# Interface mutations in an antibody Fv against Spore-associated protein A

The starting design is an antibody Fv modelled against Spore-associated protein A from an unclassified Streptomyces, where it lies across several strands and an adjoining loop. All structures and binding outcomes here are computed predictions, not laboratory measurements.

Target sequence: MTISPVAHAGGYGCAGNLIDQHRAVAYPGQVLYGYFYLYYDPATGRNCGVMVSNTDGGSGVSKPMVAGIYVCNTPPGTLCNSASTWDEDAGNYKTFAGPVSVNAAGKCISVGGSIEYAGRKAIVDTDSYHCG

Starting design: VH: DVQLQESGPSLVKPSQTLSLTCSVTGDSVSTGYWSWIRKFPGNRLEYMGFVNFFRLTFYNPSLKSRISITRDTSKNQYYLDLNSVTTEDTATYYCANIAEQYWGQGTLVTVSA VL: DIVLTQSPATLSVTPGNSVSLSCRASQSVSNKLHWYQQKSHESPRLLIKYATQLESGIPSRFSGSGSGTDFTLSINSVETEDFGMYFCQQTSGYPRTFGGGTKLEIK

Predicted complex (target, then binder):
């Protein structure tokens, strides 16, 4: 298992430590479809994210999924309506979208993504945060 | 300075698709959040949905699968398609960049046989 | 959906007097409540963002207060150009929703 990132501190191709996670709750019905996981690698200064589906969100079934991470130009606690750089992964995936990463040293980020499954869509869309 | 301008038909027949264009100057549709909002007779506002710069889309569940919001970065435009319209879709339609709070002038669309 | 209830539906005021407009949310929206003005034949104009932050270019006679579920837009010394519709909007939940509006009219 030579490319088993799931067996070390990172996950899903992200390096570093898990520093945050966000519930991907689907509409309509408020069903939890999975999580966005955010990692920070102090060795490189990079933030890295993945959108991971659970069983209710169709894990194992090819479906539209998106993961994104953005260096935000907007103040913390506000919508990230302006970004200087970003990384995005969108496609039809069975388990996860990503990894996506940026170098945001001294700046704020926003993370987001979606899982579309069974007539519902779960969205993660954070405000500008993790400034530093 | 950012400006948004709606264009498209003012009259659409029931069961047809309503298609509107928002032309943007002063900013790029490849960044930010680009939305459609409509105002019904009687001053009720409804947030229809958005597309952001990352293929993230949200559509109001009240519109079910009838709505599509897309963009063309080469023309600096984004679009509303609303399928299978009824007279209840008669409204003034606005495009807006809601985080920067720029709105188009609005376009009245009447759905009538 | 998060329902925003605005009161009163209509508010008649003599210019120079002060008024307060109410917006109540069916669940907490934190500070993600915004106020718009819409005059006849115009697009909405953002007045207050994030409950209390005055948008650039908006006169200082406008102010916002509240958090959670109860929000107020205040206009100190109403001027004739202030008459029109006022809407609150929440961006905390999906879908984003608007209140039903308050019409501010001359007494």
């Amino acid at each position: 298992m030579t490319i088993s990132p799931v067996a070390h501190a990172g996950g899903y191709g992200c390096a570093g430590n898990l520093i945050d996670q966000h519930r991907a709750v689907a509409y309509p019905g408020q069903v939890l479809y999975g999580y966005f996981y955010l990692y920070y690698d102090p060795a490189t200064g990079r933030n890295c994210g993945v959108m991971v589906s659970n069983t209710d969100g169709g894990s194992g079934v090819s479906k539209p999924m998106v993961a994104g991470i953005y260096v935000c130009n907007t103040p913390p606690g506000t919508l990230c309506n302006s970004a200087s750089t970003w990384d995005e992964d969108a496609g039809n995936y069975k388990t996860f979208a990503g990894p996506v990463s940026v170098n945001a040293a001294g700046k704020c980020i926003s993370v987001g993504g979606s899982i579309e499954y069974a007539g519902r869509k779960a969205i993660v869309d954070t405000d500008s945060y993790h400034c530093g | 300075d950012v400006q948004l301008q709606e264009s498209g038909p003012s009259l659409v027949k029931p069961s047809q698709t309503l298609s509107l264009t928002c032309s943007v100057t002063g900013d790029s549709v490849s960044t930010g959040y680009w939305s459609w909002i409509r105002k019904f007779p009687g001053n009720r506002l409804e947030y229809m949905g958005f597309v952001n710069f990352f293929r993230l889309t949200f559509y109001n569940p009240s519109l079910k699968s009838r709505i599509s919001i897309t963009r063309d970065t080469s023309k600096n435009q984004y679009y509303l398609d609303l399928n299978s319209v009824t007279t209840e879709d008669t409204a003034t339609y606005y495009c807006a960049n809601i985080a920067e709070q720029y709105w188009g002038q609005g376009t009245l669309v009447t759905v009538s046989a | 959906d998060i329902v925003l209830t605005q009161s009163p539906a209509t508010l008649s005021v003599t210019p120079g007097n002060s008024v307060s407009l109410s917006c109540r949310a069916s669940q907490s929206v934190s500070n993600k409540l915004h106020w718009y003005q819409q005059k006849s034949h115009e697009s909405p104009r953002l007045l207050i963002k994030y409950a209390t932050q005055l948008e650039s270019g908006i006169p200082s006679r406008f102010s916002g207060s509240g958090s959670g579920t109860d929000f107020t837009l205040s206009i100190n010394s109403v001027e004739t150009e202030d008459f029109g519709m006022y809407f609150c909007q929440q961006t905390s939940g999906y879908p984003r929703t608007f209140g039903g509006g308050t019409k501010l009219e001359i007494k």

Numbering is sequential along each chain and follows no antibody scheme. Binder residues are marked heavy or light, and all others belong to the target.

Heavy Y33 bridges loop and strands, lying against L79 and hydrogen bonding with N81 and D125. In CDR-H2, heavy F53 and F54 meet target Y70, heavy R55 meets E88, and heavy L56 covers G113. Heavy T57 hydrogen bonds with K121, and heavy F58 rests on I123. Light Y50 bonds to the L79 backbone, light Y94 bonds to D125, and light K32 forms a salt bridge with D127.

Each variant is built on and compared with the baseline, the best design up to that point.

## The heavy-chain aromatics and the light-chain edge

The variant with heavy Y33F and L56S is predicted to bind far worse. It has no reliable placement on the target, so its contacts are unknown. Phenylalanine lacks the hydroxyl that can bond to D125, and serine offers little to cover G113. Either loss could be responsible.

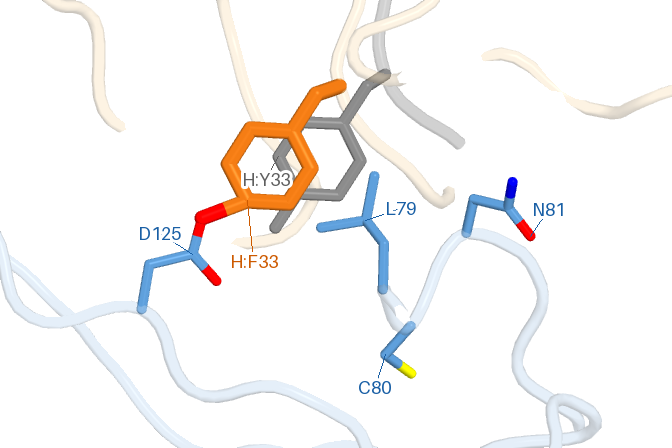
Heavy Y33F beside target L79, C80, N81 and D125, with the old side chain gray, the new one orange and the target residues blue. The close-ups each come from a single predicted structure, whose polar contacts are dashed; the discussion ignores those that don't recur across predictions.

In the calculations, light N31A leaves binding about unchanged. Neither asparagine nor alanine keeps contact with the target from this CDR-L1 position, which probably explains the indifference. The mutation is not retained.

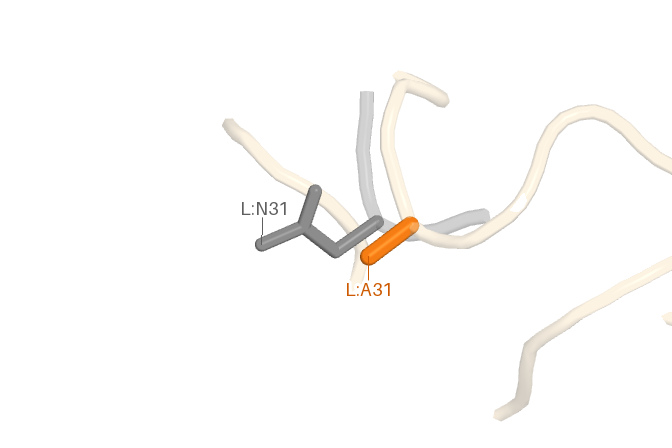
Light N31A, with no target residue near enough to be drawn.

If tested, heavy Y33F with F53H is expected to fall far behind the baseline. Again no dependable complex emerges. Histidine puts a more polar ring where phenylalanine lay against Y70 and A83. Both poorly placed variants share heavy Y33F, which suggests that the hydroxyl matters, although neither isolates it.

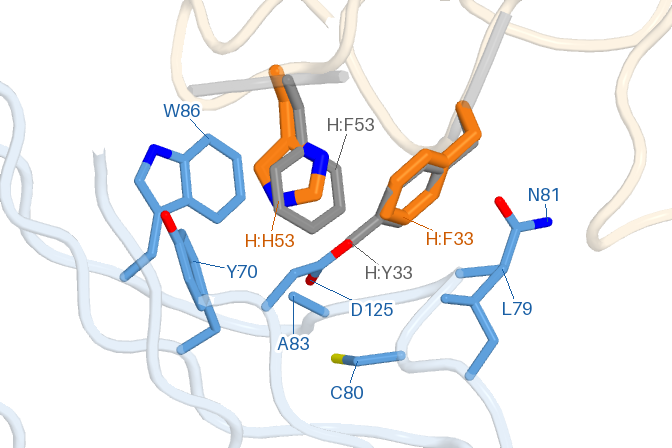
Heavy Y33F and F53H, laid onto the earlier design's pose, near target Y70, L79, N81, A83 and D125.

## CDR-H2 on the strands and CDR-H3 at the loop

For heavy R55N with I98D, the predicted effect is favorable, and this variant becomes the baseline. Asparagine gives up the arginine's contacts with E88 and makes no lasting ones of its own. Aspartate settles against L79, whereas isoleucine had no consistent partner. Heavy F53 also gains W86, and heavy F54 gains V66. The contributions of the two mutations cannot be separated.

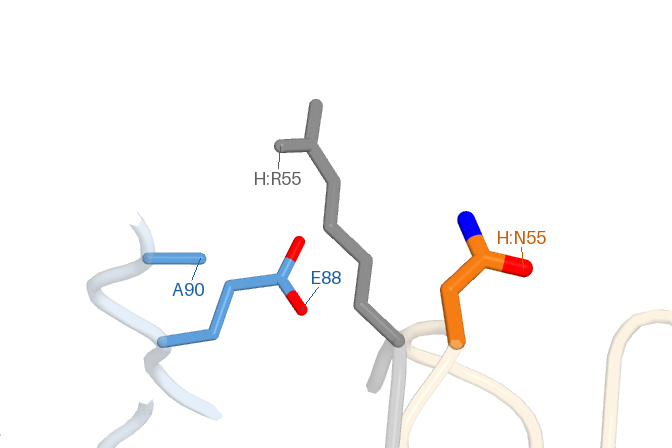
Heavy R55N near target E88 and A90.

The heavy F54L variant is modelled as binding worse. Leucine keeps G68, Y70 and E88 but no longer reaches V66, and neighboring heavy F53 loses W86. The smaller hydrophobic group seems to occupy the same patch less fully, with nothing gained in return.

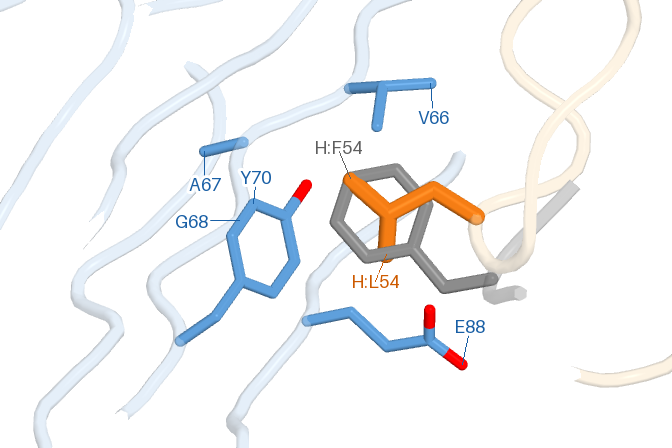
Heavy F54L among target V66, G68, Y70 and E88.

Heavy L56T combined with light Y94F is computed to weaken binding greatly. The Fv cannot be placed with confidence. Threonine is shorter and more polar than the leucine that covered G113 and I123, and phenylalanine cannot supply the tyrosine's hydrogen bond to D125. This pair alone does not show which matters more.

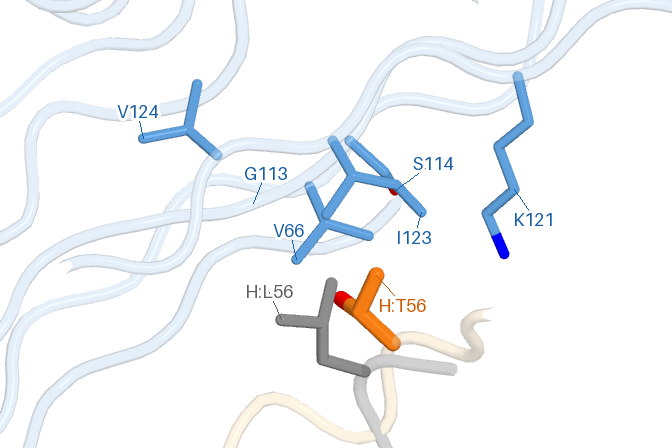
Heavy L56T near target G113, S114, K121 and I123.

Heavy F54T is expected to come out ahead of the baseline, and it is carried forward. Of the ring's partners, V66, G68, Y70 and E88, threonine keeps only Y70. Heavy F53 trades Y70 and W86 for C80 and N81, heavy T31 gains S82, and heavy L56 leaves G113. The benefit may come from this shift of neighboring residues toward the target loop, since the mutated residue itself touches less.

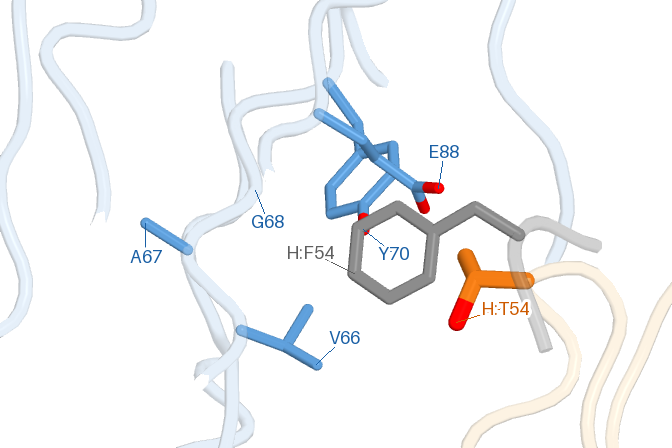
Heavy F54T among target V66, G68, Y70 and E88.

## Around target I123, D125 and L79

The computed call on light Y94L is neutral, and tyrosine stays. Leucine preserves contact with I123 while losing Y27 and the hydrogen bond to D125. That bond therefore appears dispensable in this baseline, which casts suspicion on heavy L56T in the earlier pair.

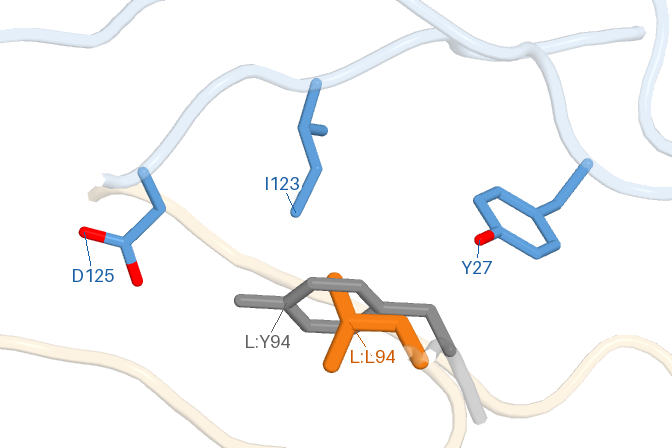
Light Y94L beside target Y27, I123 and D125.

The heavy D98L variant binds far worse, according to the prediction. Aspartate lay against L79, but with leucine no trustworthy binding arrangement is found. Although L79 is hydrophobic, polar N81 is also close. Together with the earlier replacement of isoleucine, this suggests that the site suits a short polar side chain better than an aliphatic one.

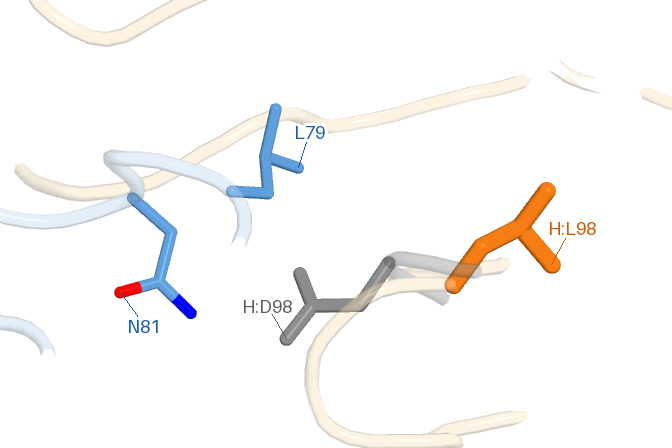
Heavy D98L beside target L79 and N81.

In the modelling, heavy L56W weakens binding sharply. Tryptophan retains I123 and D125 and adds G113, but its bulk seems to displace its neighbors. Heavy Y33 trades packing against D125 for N81, heavy F53 returns from C80 to Y70 and W86, and heavy T31 loses S82. Extra contact at one position can thus accompany a poorer overall fit.

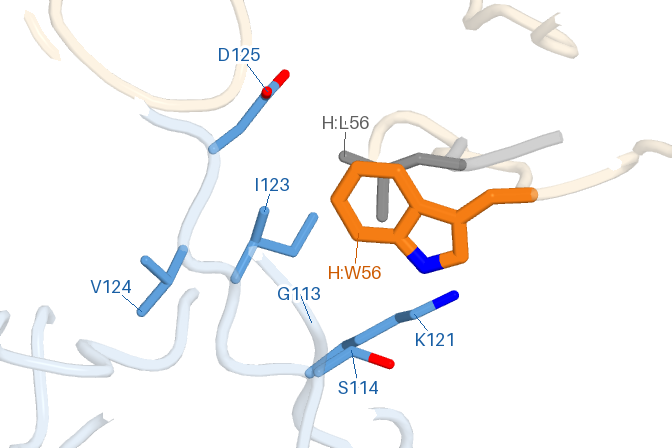
Heavy L56W near target G113, K121, I123 and D125.

## Target Y70 and the N81–S82 segment

Heavy G32H with T54F is expected to trail the baseline by a wide margin. Glycine's backbone-to-backbone hydrogen bond with N81 gives way to a bond from histidine to the N81 backbone. The restored phenylalanine spreads from Y70 onto G68, E88 and G112. Despite gains elsewhere, heavy F53 loses N81 and S82, and heavy T31 loses S82. A looser hold on the loop is a plausible cause, and either mutation could produce it.

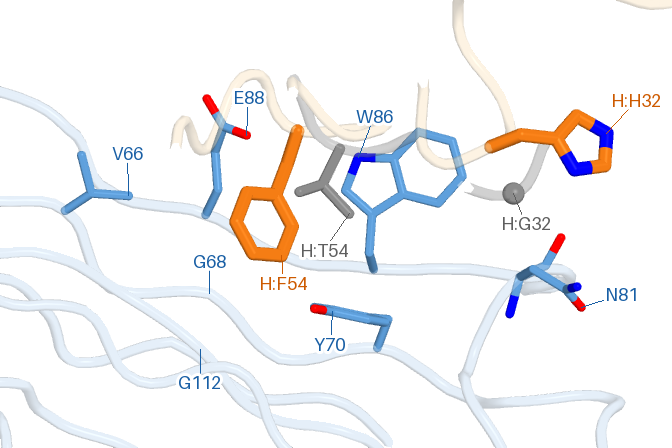
Heavy G32H and T54F with target G68, Y70, N81, E88 and G112.

For heavy T54Y with light Y50L, the prediction is unfavorable. The new tyrosine keeps Y70 and adds a hydrogen bond to D125. Light Y50 only grazes G77 in this baseline, and leucine likewise just brushes G77 and T78. Heavy D98 loses L79, which may outweigh the new bond, but neither mutation can be singled out.

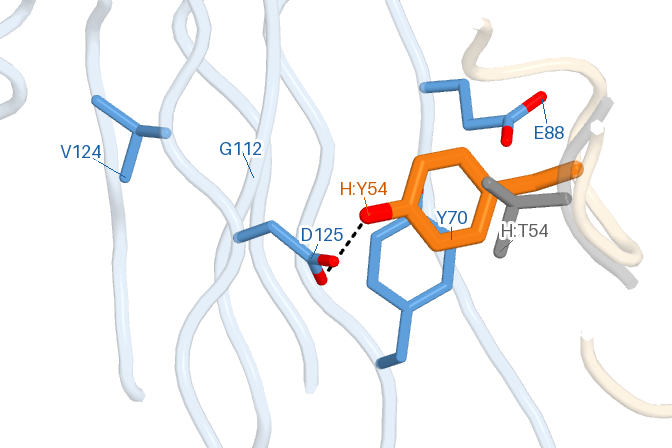
Heavy T54Y near target Y70, E88, G112 and D125.

The heavy T31N variant is predicted to bind about equally well and is not adopted. Threonine and asparagine both rest against S82, so either small polar residue appears adequate at this CDR-H1 position.

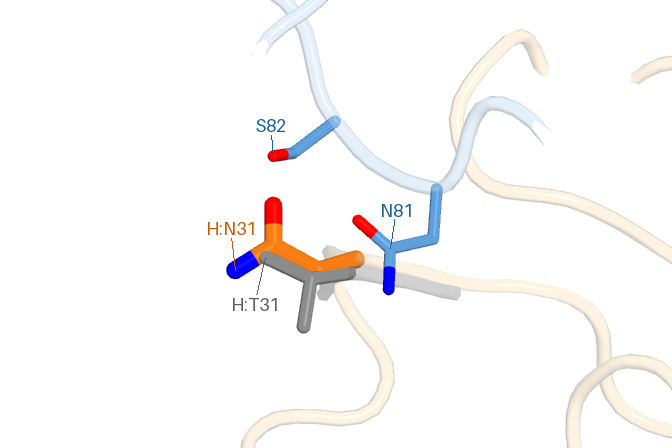
Heavy T31N beside target N81 and S82.

Heavy T54N is calculated to weaken binding severely. Asparagine still meets Y70, but heavy F53 moves from N81 back to Y70, heavy T31 loses S82, and heavy G32 loses its backbone bond with N81. Small size and polarity are evidently not enough. Threonine's branched shape may be what sets the surrounding residues against the loop.

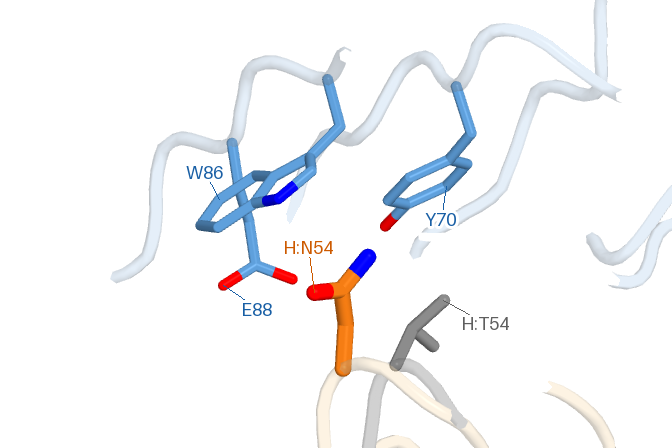
Heavy T54N near target Y70, W86 and E88.

## Aliphatic contacts at target L79 and I123

If tested, heavy A99V is expected to outperform the baseline, and it is kept. Alanine scarcely reaches L79, whereas valine packs against it, and light K32 gains a hydrogen bond to the G77 backbone. The added methyl groups probably fill space beside the target leucine.

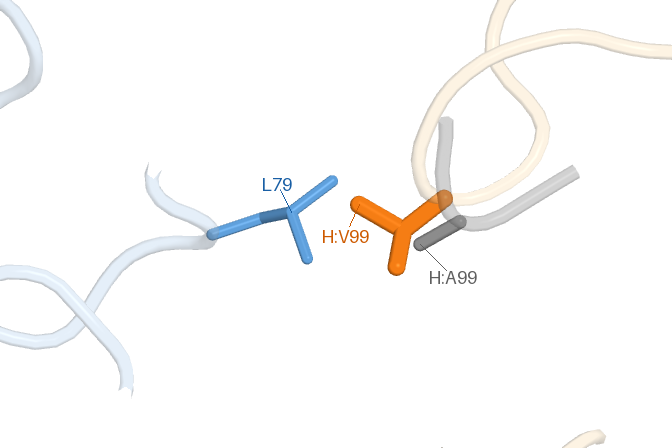
Heavy A99V beside target L79.

The predicted effect of heavy L56V is strongly unfavorable. Valine loses the leucine's contacts with I123 and D125 and finds no stable replacement. As with tryptophan, heavy Y33 stops packing against D125, heavy F53 leaves C80, and heavy T31 loses S82. Since both larger and smaller hydrophobic residues fare badly, this position appears to depend on leucine's length and shape.

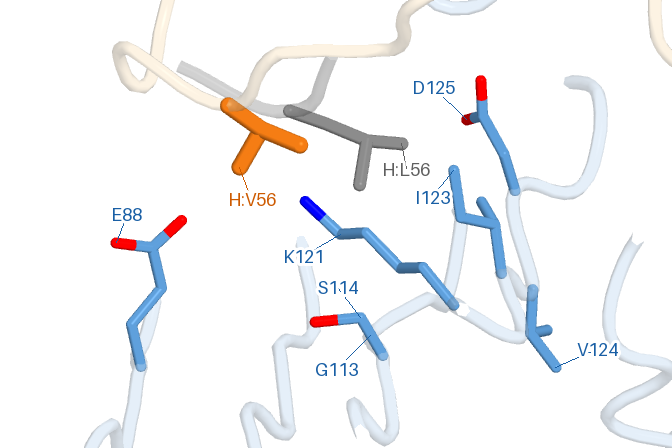
Heavy L56V near target G113, K121, I123 and D125.

## The interface as a whole

The best design carries heavy F54T, R55N, I98D and A99V. It is predicted to bind far better than the starting design, and its interface is modelled with confidence.

Final design: VH: DVQLQESGPSLVKPSQTLSLTCSVTGDSVSTGYWSWIRKFPGNRLEYMGFVNFTNLTFYNPSLKSRISITRDTSKNQYYLDLNSVTTEDTATYYCANDVEQYWGQGTLVTVSA VL: DIVLTQSPATLSVTPGNSVSLSCRASQSVSNKLHWYQQKSHESPRLLIKYATQLESGIPSRFSGSGSGTDFTLSINSVETEDFGMYFCQQTSGYPRTFGGGTKLEIK

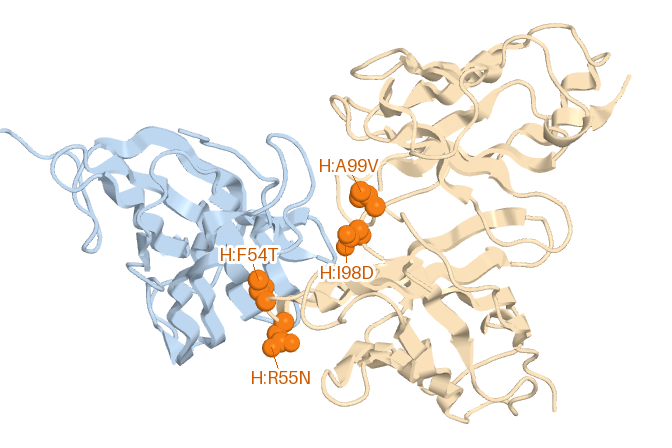
The whole final complex, with the target pale blue, the binder pale orange and the side chains that differ from the start as orange spheres.

The predictions favor a binder that holds the target loop from G77 to S82 while staying seated on I123 and D125. At the loop, they favor a modest hydrophobic side chain, heavy V99, against L79, and a short polar one, heavy D98, which touches L79 and hydrogen bonds with N81. Heavy G32 supplies a backbone bond to N81, and the ring of heavy F53 lies along C80 to S82, an arrangement that threonine at heavy 54 seems to support.

On the strands, the predictions favor leucine at heavy 56. They also point to tyrosine at heavy 33, spanning L79 and D125, though that evidence comes only from paired mutations. The polar contacts of heavy T57 with K121 and light K32 with D127 appear in both the starting and final designs but are untested. Light 31, light 94 and heavy 31 each tolerate the single substitution tried.

The changes to avoid are resizing heavy L56, placing leucine at heavy 98, and exchanging heavy T54 for asparagine or a bulky residue. Added contact with the strands is not favored when it comes at the cost of the hold on the loop.